# A minibinder against a cyanobacterial helix-turn-helix regulator

The binder covered a largely helical surface of a helix-turn-helix transcriptional regulator from Cyanophyceae. A patch of small and aliphatic side chains lay at its centre, with polar and charged residues around the rim. The binder, a 72-residue protein with three helices, laid its second helix across this patch, flanked by the other two.

Target sequence: MQAQDFQPTAIANRDITGIDAWDTCDNRHSTIACPTSEVLDLIAHKWTVQIIYYLHQQRVLRFRQLHRLVAPITQKELTKRLRKLESVGLINRTAYAEVPPRVEYQLTELGLTLVQPLAVLAQWAEDNLDTIKAHQSQNQNID

Starting binder sequence: DEEEDTEEERRRVTAELLAAFRRRGEEAAAAGEEESEEEDSLEYLVGQLYLLAVQEYGEVARARRVLARLRQ

Modelled complex:
């Protein structure tokens, strides 16, 4: 009996009689048909790169330190970003049983490997920014 | 000497980029627009990525062009 069978309750609670929920791309669990799109969505979010930058620079930071460094991000948004980064294994969250509890964040080995690709992406983007913006100015909203 | 100048230039452009991001965020918050993802311009995203490019490859000249666009 495998743990993969455990998910029927989550699926059953949606619109299980509506088969549209199971298109070729499982949107809920989407490791997506295009892994590039999922990674791009993750790292393109407004604050994500700054969070990665500071964790790379300072190695270990507490929530309040990150909040101060990435201002004016809200605490709610910072929490959301950190949970997302943790969920995909790019950062570690370590909670120490102290009073009051101490929580620290740091890049994982996987997270560290992302720094160089992002830097290369930055070079490409700057080289092409004027061209991209020219297309955006021409009403590039598809449909 | 040259290595020291390069590190000082990286540090300075990095600080200016971070200041530009903070100023933009504060202006958007003051105008009540911070919640919109539409304020994530391509220039802003590229500028954020350039924090890493300066640190890893010393791309100061390109970073200054990005910074100039952010300040417009």
């Amino acid at each position: 009996m495998q743990a993969q069978d455990f998910q029927p309750t989550a699926i059953a609670n949606r619109d299980i009689t509506g088969i549209d929920a199971w298109d070729t791309c499982d949107n809920r669990h989407s490791t997506i048909a295009c892994p590039t799109s999922e990674v791009l969505d993750l790292i393109a979010h407004k604050w994500t790169v700054q969070i990665i930058y500071y964790l790379h620079q300072q190695r270990v930071l507490r929530f309040r330190q990150l909040h101060r460094l990435v201002a004016p991000i809200t605490q709610k948004e910072l929490t959301k970003r950190l949970r997302k980064l943790e969920s995909v294994g790019l950062i570690n969250r370590t909670a120490y049983a102290e009073v009051p509890p101490r929580v620290e964040y740091q890049l994982t080995e996987l997270g560290l490997t992302l720094v160089q690709p992002l830097a290369v992406l930055a070079q490409w983007a700057e080289d092409n920014l004027d061209t991209i913006k020219a297309h955006q100015s021409q009403n590039q909203n598809i449909d | 000497d040259e290595e020291e100048d390069t590190e000082e230039e990286r540090r300075r452009v990095t600080a200016e980029l971070l200041a530009a991001f903070r100023r933009r965020g504060e202006e958007a918050a003051a105008a009540g627009e911070e919640e919109s993802e539409e304020e994530d311009s391509l220039e802003y995203l590229v500028g954020q990525l350039y924090l890493l490019a300066v640190q890893e490859y010393g791309e100061v000249a390109r970073a200054r062009r990005v910074l100039a666009r952010l300040r417009q």

All structures and binding outcomes came from prediction, not measurement. Each candidate was compared with the reference, the best design up to that point, and its changes were kept only if it became the new reference.

## Helix 3 and the acidic rim

The first candidate combined E26K/L45F/R62F, and predicted binding was reduced. In the starting binder, E26 in helix 1 had only grazed target P72, and L45 in helix 2 had grazed target A44. R62 in helix 3 had lain against target E126 and formed a salt bridge with D127, which phenylalanine cannot do. That loss was a plausible cause, but the candidate had no reliable pose and the three changes could not be separated.

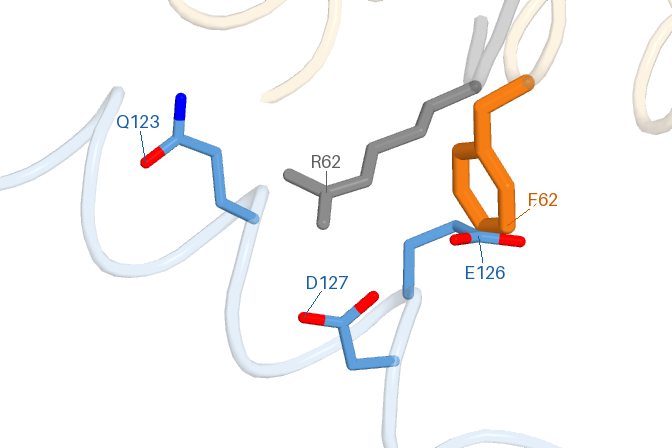
R62F laid onto the reference pose near target Q123, E126 and D127, with the old side chain gray, the new one orange and target residues blue. Throughout, dashed lines are the polar contacts of just the one model drawn; the text goes by what most predictions agree on, which may be fewer bonds.

R69Y, further along helix 3, also decreased predicted affinity. The arginine had bridged to target E126 and D130 while packing on L129. The variant could not be placed with confidence; tyrosine might cover a leucine, but it offers no charge to two carboxylates.

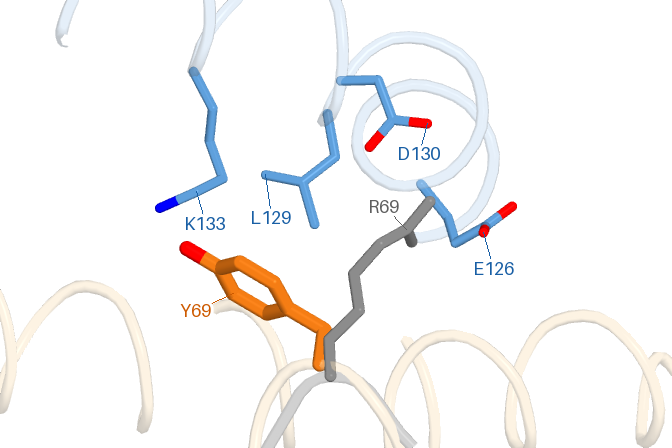
R69Y overlaid on the reference pose beside target E126, L129, D130 and K133.

With R65L, predicted binding was again reduced. Binder R65 had made a salt bridge with target E126, and the leucine variant found no dependable pose. Together these candidates suggested that the acidic rim needed positive partners.

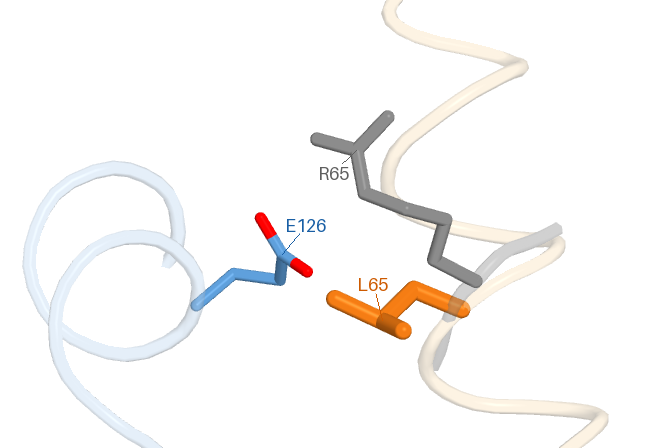
R65L laid onto the reference pose next to target E126.

## Helix 1 and the loop around target P72

A29R increased predicted affinity and became the reference. The alanine, in helix 1, had made no steady contact, whereas arginine reached target P72 and packed against it. Its long aliphatic stem probably suited the proline ring. Elsewhere, binder L18 and L51 picked up target Q50 and binder Q55 picked up target Y53, while binder L49 lost touch with target V49, so the benefit may have been partly indirect.

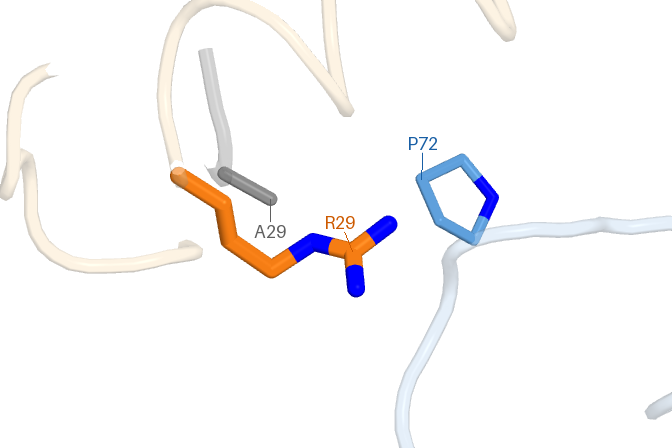
A29R and target P72.

## The central helix and its flanks

The next candidate carried E39Y/L51I/E59S, and its predicted affinity decreased. In the binder, E39 in the loop before helix 2 had no steady partner, L51 packed on target Q50 and Y53, and E59 in the following loop packed on and hydrogen-bonded to target Q123. Serine may have been too short for that bond, but with an uncertain pose and three changes, the cause remained open.

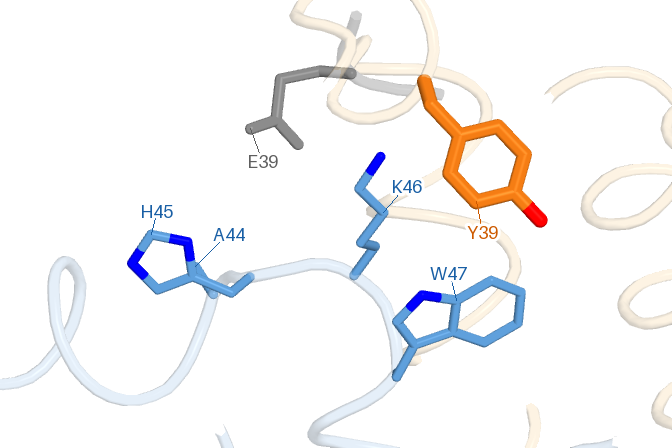
E39Y near target A44, H45, K46 and W47.

R69Y, now on the A29R background, reduced predicted binding sharply. Here the arginine had packed on target L129 and paired with D130, although it also sat near the like charge of K133. The tyrosine variant again lacked a reliable pose, suggesting that the salt bridge outweighed any repulsion.

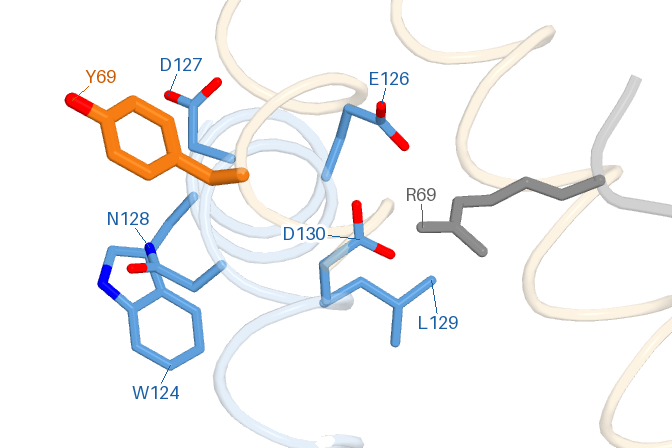
R69Y overlaid on the reference pose near target E126, L129 and D130.

L51F caused a large decrease in predicted affinity. The leucine, in the middle of helix 2, had rested against target Q50 and Y53. Phenylalanine is also hydrophobic, but its rigid ring may not have fitted the same space, and no convincing complex emerged.

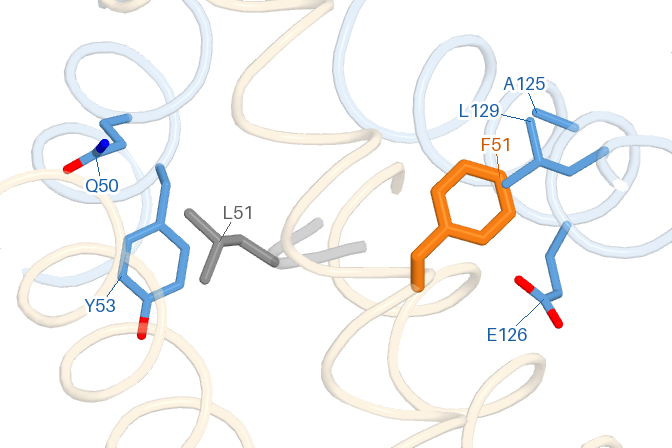
L51F laid onto the reference pose, with target Q50, Y53, A125, E126 and L129.

For Q48G, predicted binding was greatly reduced. Binder Q48 had hydrogen-bonded to the backbone of target K46 and packed on V49 and Q50. Glycine removes the whole side chain and tends to destabilize a helix; either effect could explain why the binder no longer settled into a clear position.

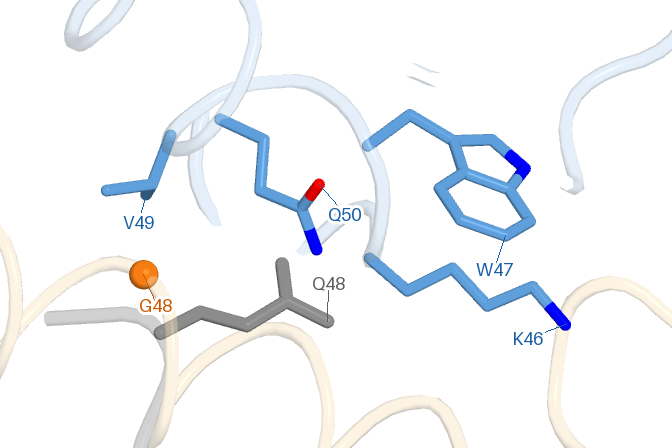
Q48G beside target K46, W47, V49 and Q50.

Y57S likewise lowered predicted affinity by a wide margin. At the end of helix 2, the tyrosine had hydrogen-bonded to target Q116 and covered A119, V120 and Q123. The variant's pose was unreliable. Serine keeps a hydroxyl, but probably held it too close to the backbone to reach the target.

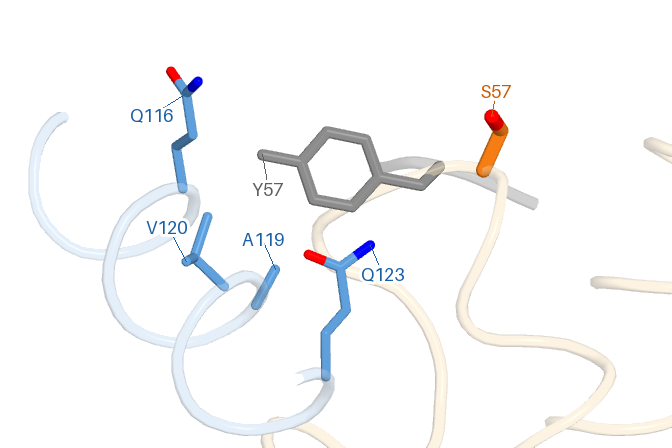
Y57S overlaid on the reference pose near target Q116, A119, V120 and Q123.

With L51R, predicted affinity fell steeply. A long, charged side chain replaced the leucine's compact packing on target Q50 and Y53, and the binder could not be docked with confidence. Partly burying that charge would presumably have been costly.

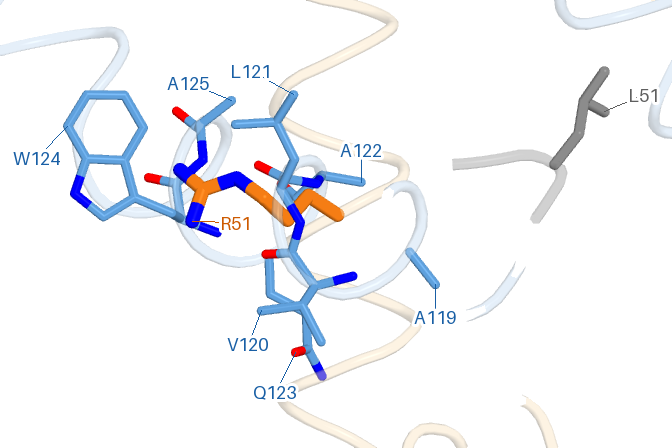
L51R laid onto the reference pose, with target residues A119 to A125.

E39I strongly reduced predicted binding. This loop glutamate had no steady contact with the target, and the variant gave no trustworthy pose, so the contacts did not explain the result. An effect on the shape of the binder's loop was one possibility.

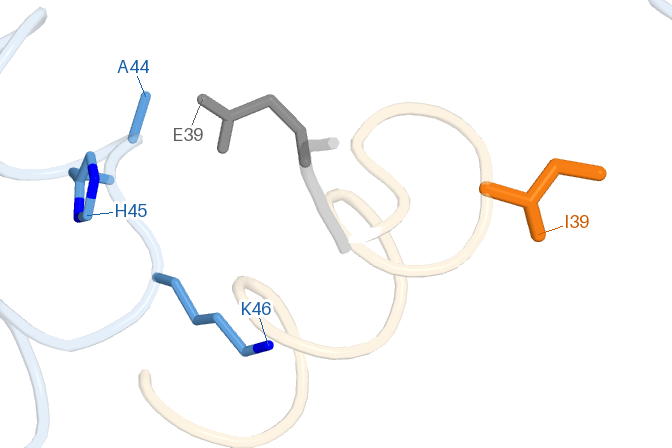
E39I overlaid on the reference pose near target A44, H45 and K46.

L42F left predicted binding essentially unchanged and was not kept. At the start of helix 2, leucine had packed on target L129, and phenylalanine reached both L129 and I132. Binder R62 gained a salt bridge with target E126, while binder L18 lost target Q50. This edge of the hydrophobic patch seemed to have room for a ring without rewarding it.

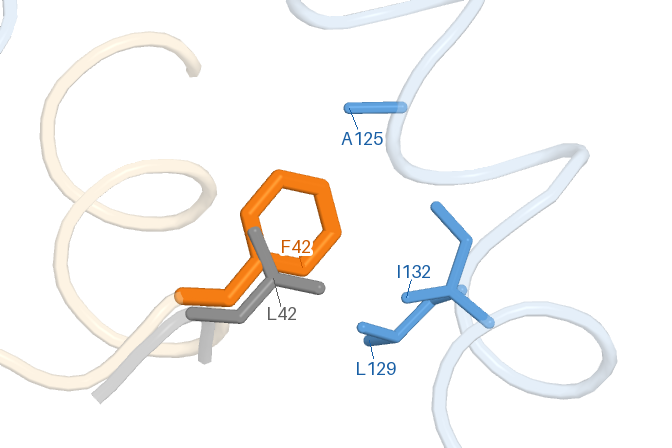
L42F with target A125, L129 and I132.

L52V decreased predicted affinity. Binder L52 had sat in the heart of the interface, touching target V49, Y53, V115, L118 and A119. The variant had no well-defined pose, and valine, one carbon shorter, probably could not fill that hollow.

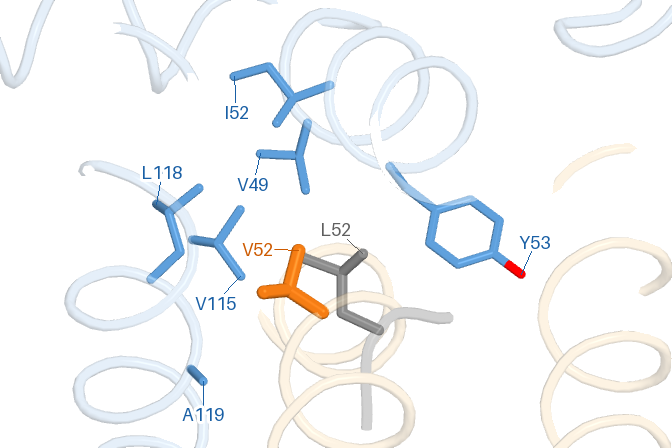
L52V among target V49, I52, Y53, V115, L118 and A119.

Next door, L51V reduced predicted binding too, with no dependable pose to replace the leucine's packing on target Q50 and Y53. Since larger, charged and smaller substitutes had each fared worse here, the site appeared to select for leucine's particular shape.

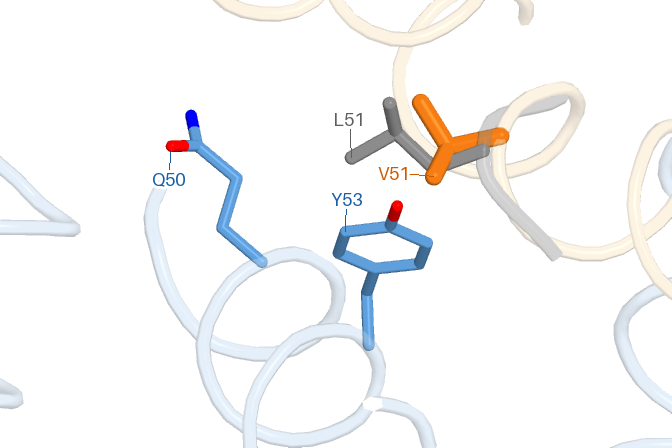
L51V beside target Q50 and Y53.

The combination V46Q/Y50R/L51M, all in helix 2, produced a large drop in predicted affinity. Binder V46 had packed on target A125, binder Y50 on target A122, Q123 and E126, and binder L51 on target Q50 and Y53. The candidate brought polar groups to a largely nonpolar face and again gave up the leucine. Its placement was uncertain, and no single change could be blamed.

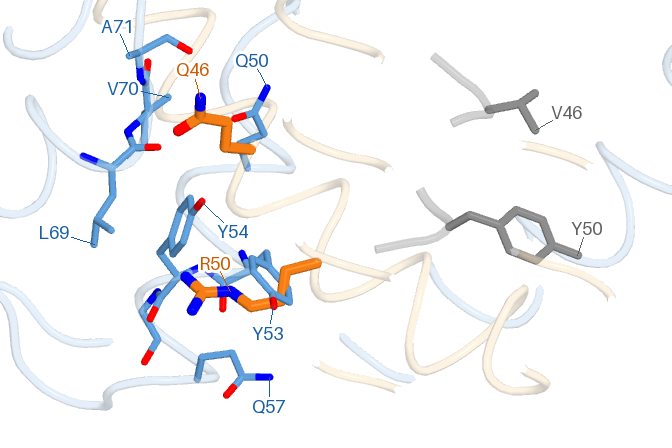
Y50R and V46Q laid onto the reference pose, with target Q50, Y53, Y54, L55, Q57, L69, V70 and A71.

## The binder's long loop and target K80

S36D greatly improved predicted binding, and this candidate became the reference, retaining A29R. The serine, in the loop between helices 1 and 2, had only brushed target E77. Aspartate formed a salt bridge with target K80, which apparently more than paid for the nearby like charge of E77. Binder E39 also gained a backbone-to-backbone hydrogen bond with target A44, and binder R62 a salt bridge with target E126, while binder L18 lost target Q50.

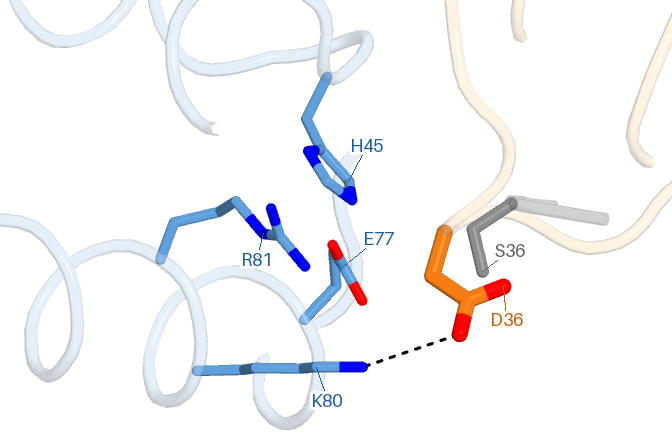
S36D with target H45, E77, K80 and R81.

## Along the length of helix 2

With D40P/Y50M/Y57N, predicted affinity increased, and all three changes were kept. Binder D40, just before helix 2, had no steady contact in the reference; proline lightly touched target A44 and K46 and may have stiffened the loop. Methionine at binder position 50 kept the tyrosine's packing on target A122 and E126 but not Q123. Asparagine at binder position 57 gave up the ring's packing, yet kept the hydrogen bond to target Q116 and added one to Q123. Its amide may have offered the reach and bonding that serine lacked.

Elsewhere, binder Y44 packed on target K46 and hydrogen-bonded to its backbone, and binder L18 regained target Q50. Binder T14, F21 and E39 lost their contacts with target Y53, Q50 and A44, respectively. None of the three changes was tried alone, so the credit belonged to the set.

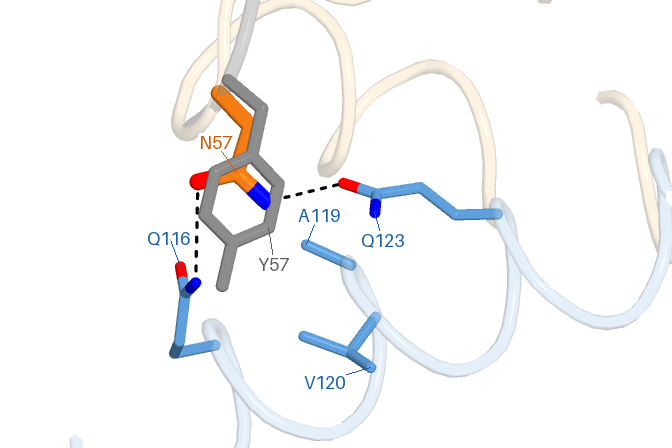
Y57N with target Q116, A119, V120 and Q123.

## The assembled interface

The best design overall carried A29R/S36D/D40P/Y50M/Y57N. Its modelled interface was confident, and its predicted binding was greatly improved over the start.

Final binder sequence: DEEEDTEEERRRVTAELLAAFRRRGEEARAAGEEEDEEEPSLEYLVGQLMLLAVQENGEVARARRVLARLRQ

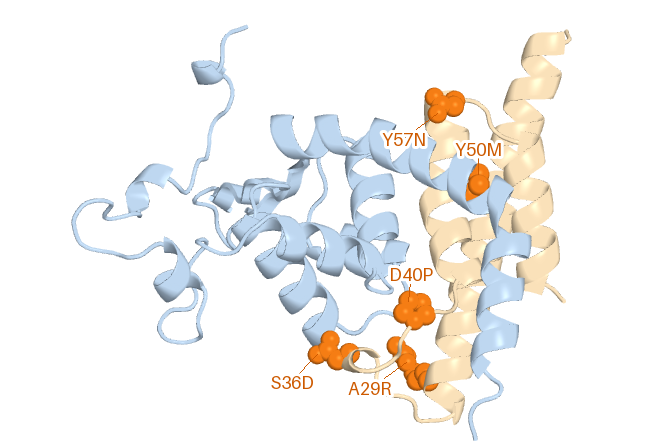
The final complex, with the target pale blue, the binder pale orange and side chains that differ from the start as orange spheres.

At the centre, the predictions favored closely fitted aliphatic side chains on helix 2: leucine at binder position 51 against target Q50 and Y53, and leucine at 52 against target V49, Y53, L118 and A119. Binder L49 packed alongside them but was never varied, and position 42 accepted leucine or phenylalanine. Polar side chains long enough to reach their partners bordered this core: binder Q48, which in the final model bonded to the backbone of target Q50, and binder N57, bonded to target Q116 and Q123.

Around the rim, the predictions favored complementary charge. Binder arginines 65 and 69 met target E126 and D130, with R62, changed only in combination, bridging to E126 and D127. Binder D36 paired with target K80 and, in the final model, R81, while binder R29 ended up hydrogen-bonded to the backbone of target P72. The changes to avoid, by these predictions, were reshaping the central leucines, cutting position 48 to glycine or 57 to serine, neutralizing the helix 3 arginines, and placing isoleucine at loop position 39.